# Nanobody variants against Treponema Cas4

The target was the CRISPR-associated exonuclease Cas4 from Treponema.

Target sequence: MYSESDYLLLSGLQHLRFCPRQCALIHIEQQWSENFFTAAGRVQHEKVHGNMAESRKTVKTERNLKIASALLGITGCTDAVEFYSDGKIIPVEYKHGKPKENTCDEVQLCAQVICLEEMLCRTIDEGALFYFKIRRRILIPITDELRKETIELAERFHRFVSDGKTPAAVYSKKCESCSFIDECFPESAGKNKSAVDYIRRRLRQGVSALDE

Starting nanobody, numbered sequentially along the chain: EVQLVESGGGLVQPGGSLRLSCAASGRTDDILVMAWYRQAPGKGRELVAGIIFEDIPTYADSVKGRFTISRDNAKNTLYLQMNSLRPEDTAVYYCAARRRLKLGLPISNPEAYDYWGQGTLVTVSS

Predicted complex (target, then binder):
């Protein structure tokens, strides 16, 4: 179990699965900022209020629910959680793109399920991915294998952040859809300069420098 | 702000029944979870039952099949029907409520709850 001071953003699981260098640029080099939580809190307030009135006989939907897991050592926010009158609970993650060949989206969804299970003390056996581009809702069984993959990825994420190493840039087709391509420069920057060395110096000096 | 007031506690023989009520007042429209906790002498508070909205109950294993939680949003009242009471059910019973915007703590963790009632004593003794 992780202490709350060690919690990482849930989005980092998807980023690590997508590209370890992207994950390091976001979660190691730019550091987790309290400003992200403050901004997300304000946005969540407005969105939750705007959707409170929508309720059908068989389902009530909560949007932008704050979630956390001590098992995974993560915190984040859901897009939507559907609460059915028969007791079923289904988190729904909205995606702008198409279904991917890897398990990035499924792991993100499973991490949300694990958070909700801890928060609500209920077993949740399925979630849903909604892909806007194809206008399809896909039910995802939350299997023991997916849970194991998600737990292992969370452990890797914590070790990855603790080690502080930024992988070298290596161009591939996925870089063309990466939101960090301009910061990464994978076609021209492919160097092994270690974020670990930079971050280690900052951590050793940063404690003293911040006090100064 | 929300105030919670419990009632319905008392002395009952083993095998008897009691119904606890918790009247909620104030801004109750934003409450995600309501729960019953209990505290026996010399022990910490433990979750007895919780309910999400009006629809989704959860029970501690020790009370499953004997206790029923319900919530009436029109009356802003939480109920706990306690049947087949045992001496080990003797405790002070507390009503608790959690808003949706609270950081995601488990409903079994007392720190997950924003508001607490003052408690009502249930004694099960022959």
């Amino acid at each position: 179990m992780y202490s709350e001071s060690d919690y990482l953003l849930l989005s980092g699981l998807q980023h690590l699965r997508f590209c370890p260098r992207q994950c390091a640029l976001i979660h190691i080099e730019q550091q987790w900022s309290e400003n992200f939580f403050t901004a997300a809190g304000r946005v969540q307030h407005e969105k939750v209020h705007g959707n409170m009135a929508e309720s059908r006989k068989t389902v009530k939907t909560e949007r932008n629910l704050k979630i956390a897991s001590a098992l995974l050592g993560i915190t984040g926010c859901t897009d939507a959680v559907e609460f059915y009158s028969d007791g079923k609970i289904i988190p729904v993650e909205y995606k702008h793109g198409k279904p991917k060949e890897n398990t990035c989206d499924e792991v993100q969804l499973c991490a949300q399920v694990i958070c909700l299970e801890e928060m609500l003390c209920r077993t949740i056996d399925e979630g849903a991915l909604f892909y806007f581009k194809i206008r399809r809702r896909i039910l995802i069984p939350i299997t023991d294998e997916l849970r194991k993959e998600t737990i292992e990825l969370a452990e890797r994420f914590h070790r990855f952040v603790s080690d502080g190493k930024t992988p070298a840039a290596v161009y591939s087709k996925k870089c063309e859809s990466c939101s960090f391509i301009d910061e990464c420069f994978p076609e021209s920057a492919g160097k092994n300069k270690s974020a670990v060395d930079y971050i280690r110096r900052r951590l050793r000096q940063g404690v003293s420098a911040l006090d100064e | 702000e929300v105030q919670l007031v419990e009632s319905g506690g008392g002395l009952v023989q083993p095998g008897g029944s009691l119904r606890l009520s918790c009247a909620a007042s104030g801004r109750t429209d934003d409450i995600l979870v309501m729960a019953w906790y209990r505290q026996a002498p010399g022990k910490g508070r433990e979750l007895v039952a919780g309910i999400i909205f009006e629809d989704i109950p959860t029970y501690a294993d020790s009370v499953k099949g004997r206790f029923t939680i319900s919530r009436d949003n029109a009356k802003n009242t939480l109920y706990l029907q306690m049947n087949s009471l045992r001496p080990e059910d003797t405790a002070v019973y507390y009503c608790a409520a959690r808003r949706r915007l609270k950081l995601g703590l488990p409903i079994s963790n007392p720190e997950a709850y924003d508001y607490w009632g003052q408690g009502t004593l249930v004694t099960v003794s022959s």

All structures and outcomes here were computed, and none was confirmed by experiment.

## 1. Phe53 to Ile

The first candidate changed Phe53 to Ile in the binder's CDR2 and ranked worse than the starting design, which remained the template for further mutations. An aromatic ring gave way to a smaller, branched side chain. Neither design could be placed reliably on the target, so no contact could account for the difference.

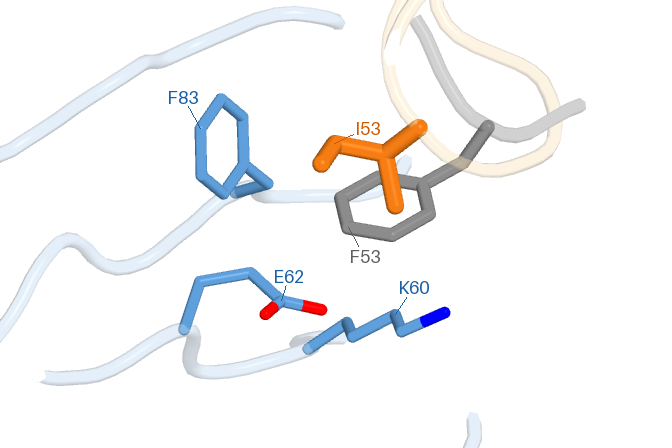
Binder Phe53 to Ile, with the old side chain in gray, the new one in orange, and target Lys60, Glu62 and Phe83 in blue. Here and below, any dashes link polar atoms that lie close in one sampled model; a bond that most other predictions lack is treated as absent in the text.

## 2. Leu103 to Phe and Pro106 to Glu

Two CDR3 mutations, Leu103 to Phe and Pro106 to Glu, were together computed to be unfavorable and were dropped. One added aromatic bulk, while the other exchanged a rigid residue for a flexible, charged one. The binding geometry was uncertain before and after, and the effect could not be assigned to either mutation.

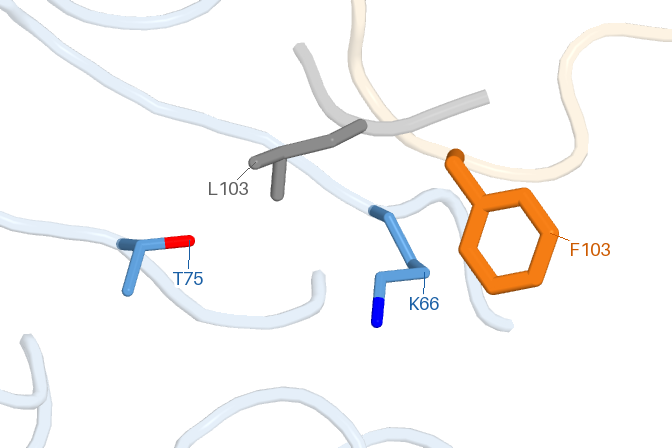
Binder Leu103 to Phe, shown with target Lys66 and Thr75.

## 3. Ile56 to Asn

Changing Ile56 to Asn in CDR2 reduced predicted binding, and the template kept Ile. Asparagine puts a polar amide in place of a hydrocarbon side chain. Losing nonpolar surface may have mattered, although neither model was dependable enough to show where.

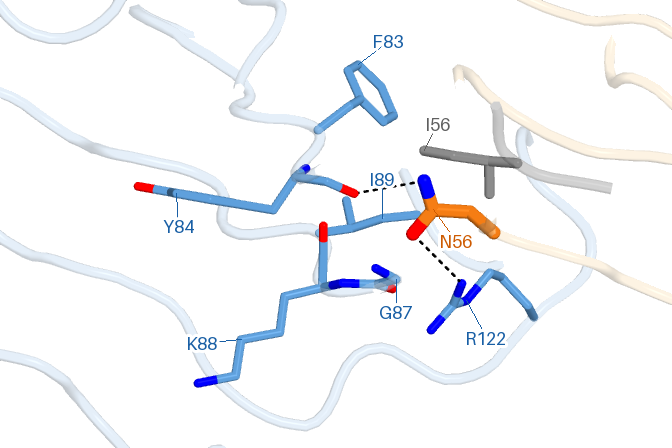
Binder Ile56 to Asn, shown with target Phe83, Tyr84, Gly87, Lys88, Ile89 and Arg122.

## 4. Ile52 to Leu

The candidate with Ile52 to Leu in CDR2 scored below the template and was set aside. These residues are equal in size and similarly hydrophobic, but they branch at different carbons. The result therefore hinted at a shape preference, which the uncertain placement of both designs left unexplained.

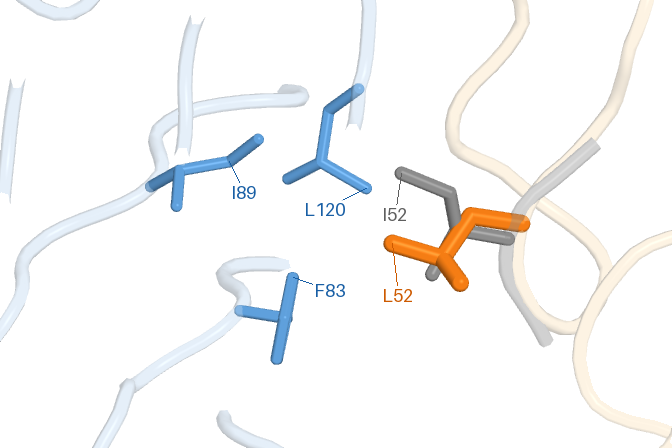
Binder Ile52 to Leu, shown with target Phe83, Ile89 and Leu120.

## 5. Gly104 to Leu

With Gly104 to Leu in CDR3, predicted binding was essentially unchanged, so the template stayed as it was. Leucine added a sizeable nonpolar side chain and removed some of glycine's backbone freedom. The nanobody still had no well-defined position on the target.

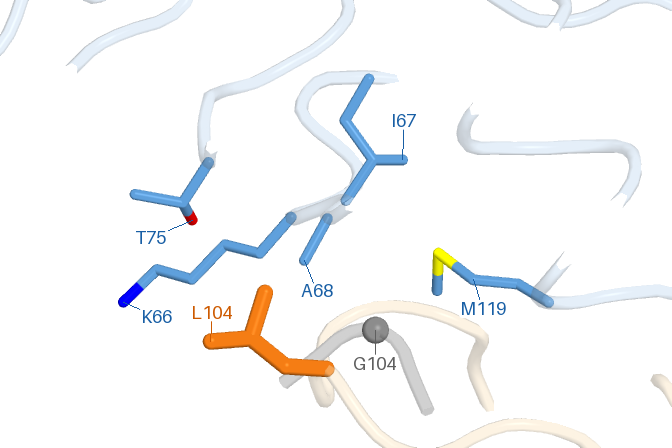
Binder Gly104 to Leu, shown with target Lys66, Ile67, Ala68, Thr75 and Met119.

## 6. Leu32 to Phe

Leu32 to Phe in CDR1 was predicted to strengthen binding, and this candidate became the template. The complex had been unresolved with leucine, but it could now be modelled with some confidence. Binder Phe32 lay against target Phe83, on a strand, and target Leu120, in a helix. The broad, flat ring probably covered these hydrophobic side chains more fully than leucine could, helping to fix the nanobody in one orientation.

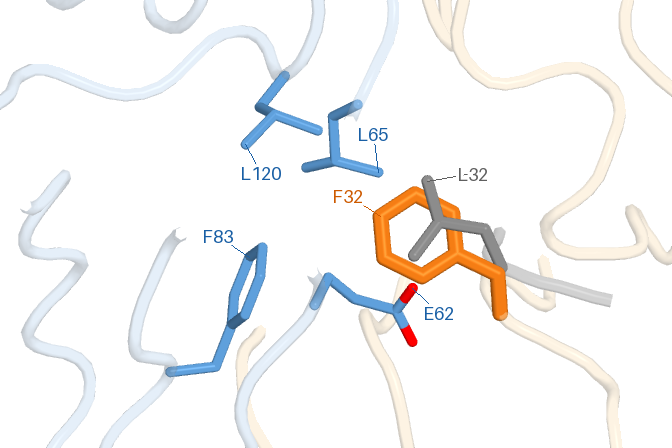
Binder Leu32 to Phe, shown with target Glu62, Leu65, Phe83 and Leu120.

## 7. Pro106 to Trp

Mutating Pro106 to Trp in CDR3 gave a candidate that ranked worse than the new template and was not kept. Proline had rested on target Met119, and tryptophan reached both that residue and its helix neighbor Glu118. Elsewhere, binder Phe32 gained contact with target Glu62, while binder Ile56 lost contact with target Arg122. The bulky indole may have shifted the nanobody at the expense of CDR2, or the loop may have missed proline's rigidity.

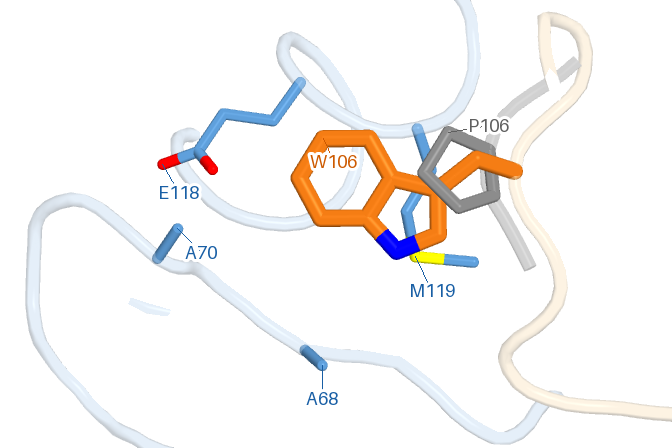
Binder Pro106 to Trp, shown with target Ala68, Ala70, Glu118 and Met119.

## 8. Pro57 to Leu

Pro57 to Leu in CDR2 scored far below the template, which retained proline. The backbone of binder Pro57 had formed a hydrogen bond to target Arg122, whereas the leucine variant had no reliable binding geometry. Leucine has the same backbone carbonyl, so the likelier cause was conformational: the proline ring may have held this stretch of CDR2 in a shape that fitted the target.

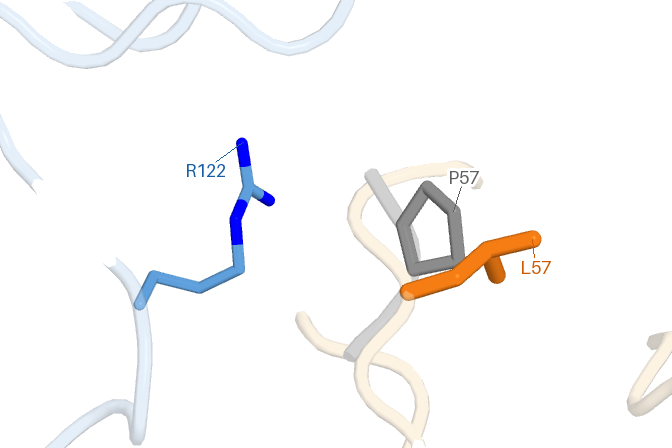
Binder Pro57 to Leu, shown with target Arg122.

## 9. Ile56 to Gln

In CDR2, Ile56 to Gln was predicted to weaken binding and was discarded. In the template, isoleucine nestled against target Phe83, Gly87 and Arg122. With glutamine, the placement of the nanobody became uncertain. An aromatic ring and the aliphatic stem of an arginine make good neighbors for a hydrocarbon, and burying an amide there would probably be costly. That reading also fitted the earlier result with asparagine.

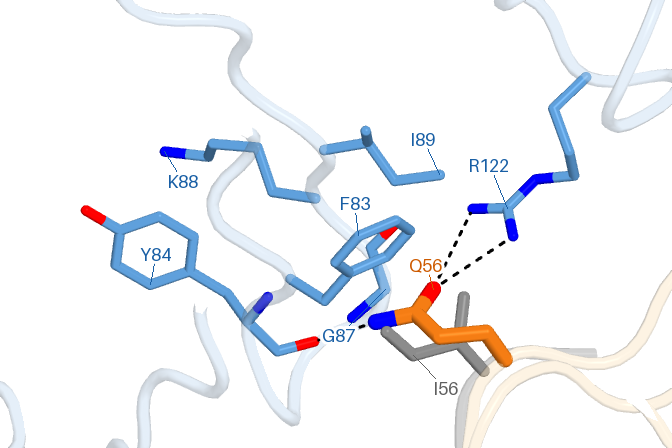
Binder Ile56 to Gln, shown with target Phe83, Tyr84, Gly87, Lys88, Ile89 and Arg122.

## 10. Phe53 to Ile and Gly104 to Pro

Combining Phe53 to Ile in CDR2 with Gly104 to Pro in CDR3 improved predicted binding, and both mutations entered the template. Binder Ile53 kept the target partners of the phenylalanine: Lys60, Glu62 and Phe83. Binder Gly104 had only grazed target Lys66 and Met119, whereas proline settled against Lys66, Ile67 and Ala68 on a strand, as well as Met119.

Proline plausibly supplied a compact nonpolar surface while stiffening the loop. Its added contacts were suggestive, particularly since Phe53 to Ile had been unfavorable alone. However, that comparison used a template lacking Phe32, and the proline was never tested separately, so the gain could be credited only to the pair.

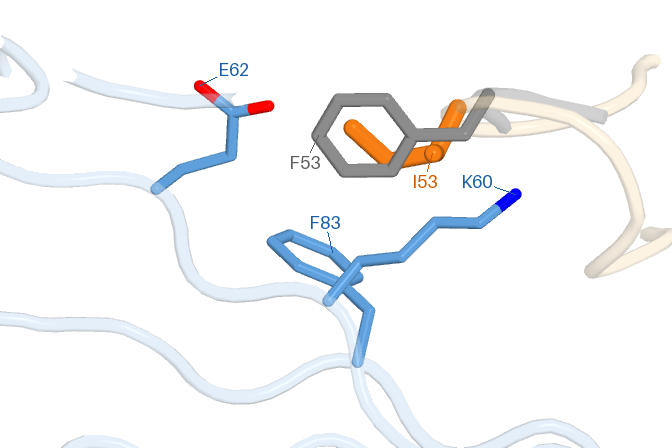
Binder Phe53 to Ile, with the old binder laid onto the new pose and target Lys60, Glu62 and Phe83 drawn.

## 11. Ile53 to Thr

The CDR2 mutation Ile53 to Thr was computed to be unfavorable, and Ile stayed. Threonine still touched target Phe83 but no longer met target Lys60 or Glu62. It branches like isoleucine but is shorter and more polar, so it probably could not span the same surface. Even charged residues such as lysine and glutamate have methylene groups against which a long enough nonpolar side chain can rest.

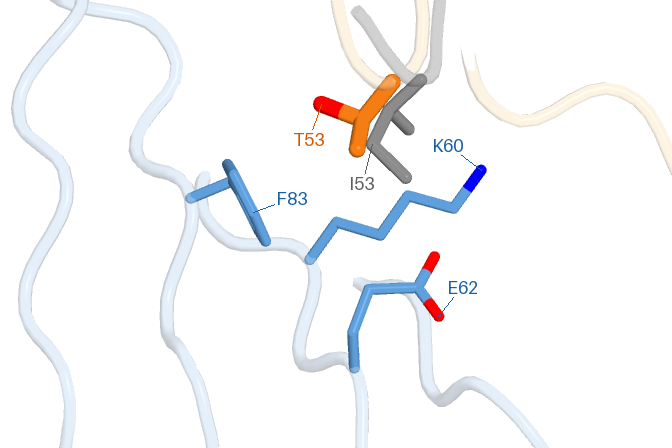
Binder Ile53 to Thr, shown with target Lys60, Glu62 and Phe83.

## 12. Arg98 to Ile

The candidate carrying Arg98 to Ile in CDR3 ranked better and became the template. Neither residue made a persistent contact with the target. Elsewhere, the salt bridge from binder Arg100 to target Glu62 disappeared, as did the contact of binder Ile107 with target Cys121. The contacts thus did not explain the gain. An indirect effect on the shape of CDR3, or of removing a positive charge, was possible but speculative.

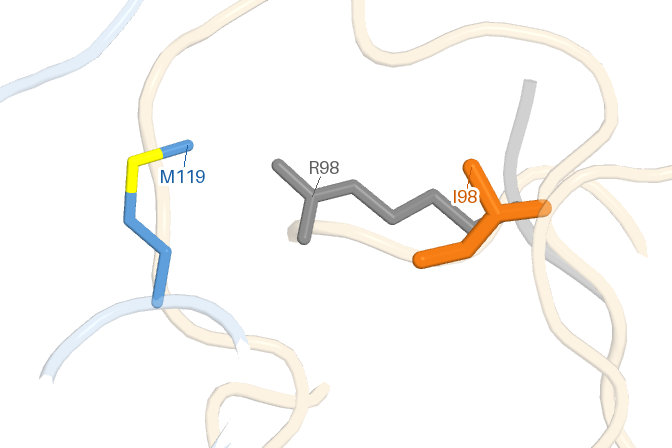
Binder Arg98 to Ile, shown with target Met119.

## 13. Lys102 to Tyr

Lys102 to Tyr in CDR3 scored about level with the template and was not adopted. Both side chains only brushed target Lys66. The position seemed too peripheral for an aromatic ring to find a useful surface to cover.

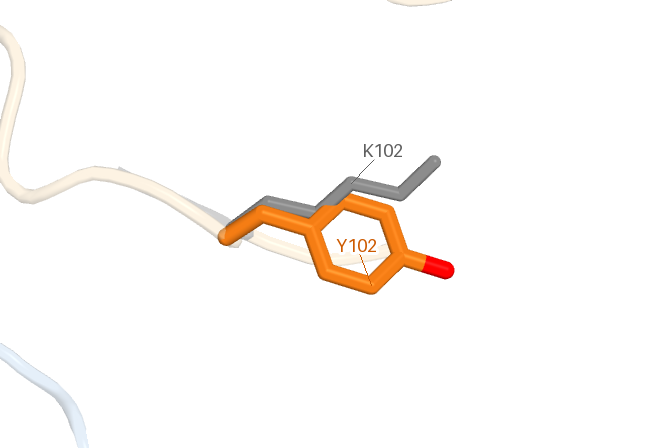
Binder Lys102 to Tyr, with no target residue near enough to be drawn.

## 14. Thr58 to Val

Changing Thr58 to Val in CDR2 left predicted binding about the same, and the template kept Thr. Threonine had formed a hydrogen bond to the backbone of target Cys121 and leaned on target Arg122, both in a loop. Valine, similar in shape but without a hydroxyl, lost the bond and preserved the packing. The bond apparently brought little net benefit, perhaps because a hydroxyl must give up bonds to water to form it.

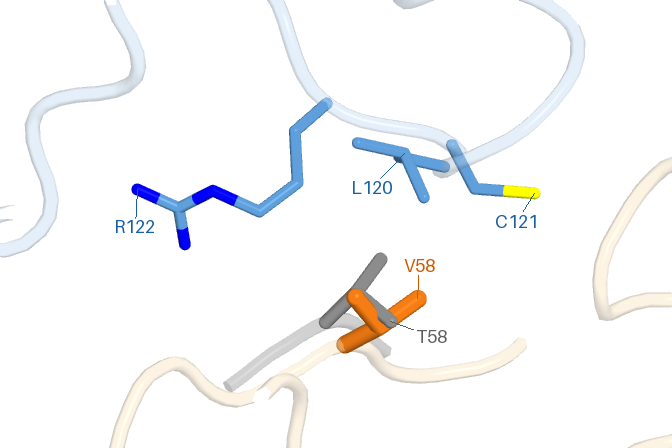
Binder Thr58 to Val, shown with target Leu120, Cys121 and Arg122.

## 15. Lys102 to Glu

The charge reversal Lys102 to Glu in CDR3 was computed to be roughly neutral, leaving the template unaltered. Glutamate could in principle pair with target Lys66, but like the original lysine it made only glancing contact. Together with the tyrosine result, this suggested that the interface was largely indifferent to this side chain.

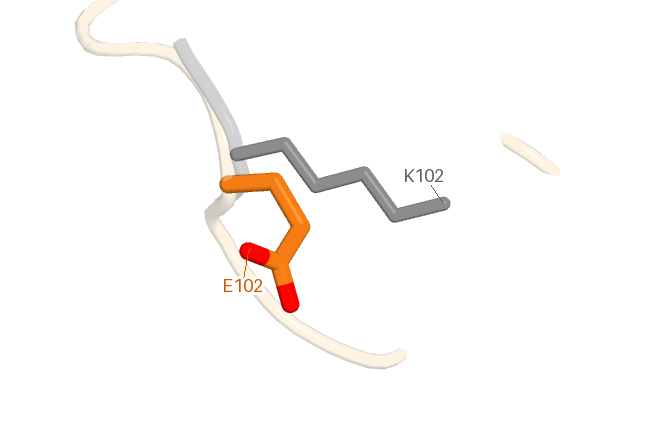
Binder Lys102 to Glu, with no target residue within drawing range.

## 16. Glu54 to Asp and Ile56 to Asp

Glu54 to Asp and Ile56 to Asp, made together in CDR2, greatly reduced predicted binding, and neither was kept. In the template, binder Glu54 formed a salt bridge with target Lys60, and binder Ile56 sat among target Phe83, Gly87, Ile89 and Arg122. The variant could not be positioned with confidence.

The shorter Asp54 may have struggled to reach the lysine, while Asp56 put a charge where a hydrocarbon had been packed. The latter idea agreed with the asparagine and glutamine results at position 56, but the contributions of the two mutations could not be separated.

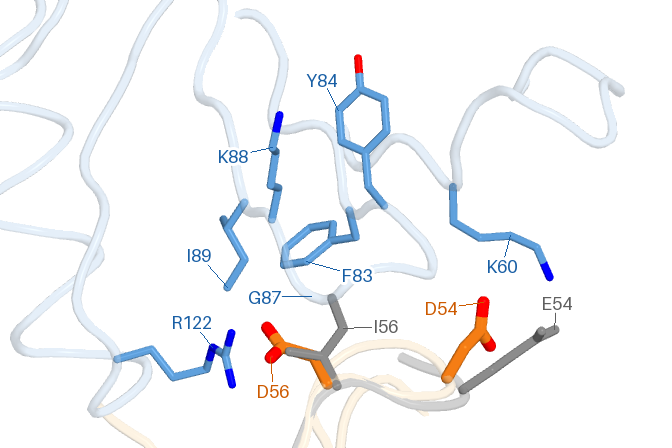
Binder Ile56 to Asp and Glu54 to Asp, with the variant laid onto the earlier design's pose and target Lys60, Phe83, Tyr84, Gly87, Lys88, Ile89 and Arg122 drawn.

## The top-ranked design

Candidate 12 was the best overall, carrying Leu32 to Phe, Phe53 to Ile, Arg98 to Ile and Gly104 to Pro. It ranked far better than the starting nanobody, and its interface was predicted with moderate confidence.

Final sequence: EVQLVESGGGLVQPGGSLRLSCAASGRTDDIFVMAWYRQAPGKGRELVAGIIIEDIPTYADSVKGRFTISRDNAKNTLYLQMNSLRPEDTAVYYCAAIRRLKLPLPISNPEAYDYWGQGTLVTVSS

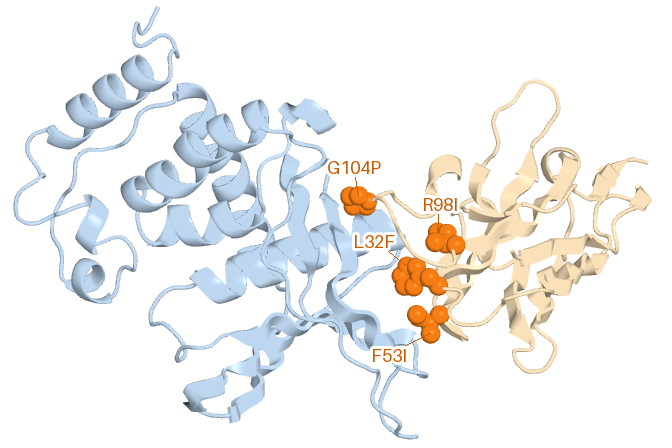
The whole final complex, with the target in pale blue, the binder in pale orange and the side chains that differ from the start as orange spheres.

## What this target wants from a binder

The predictions favored hydrophobic coverage of target Phe83 and Leu120, provided by an aromatic ring at binder position 32 and isoleucines at 52, 53 and 56. Binder Pro57 offered its backbone to target Arg122, and binder Glu54 paired with target Lys60, although that salt bridge was never tested alone. Either Thr or Val served at binder position 58.

In CDR3, the favored design set compact Pro104 against target Lys66, Ile67, Ala68 and Met119, whereas leucine at 104 had brought no gain in the starting design. Binder Leu101 covered target Leu65, and binder Ile107 touched target Leu120 while sharing a backbone hydrogen bond with target Met119, though neither binder position was varied. Ile was preferred to Arg at binder position 98 for unclear reasons, and position 102 tolerated Lys, Tyr or Glu.

The predictions argued against polar or charged residues at binder position 56, threonine at 53, leucine at 52 or 57, and tryptophan at 106. Overall, they favored closely fitted nonpolar side chains on loops that kept their prolines.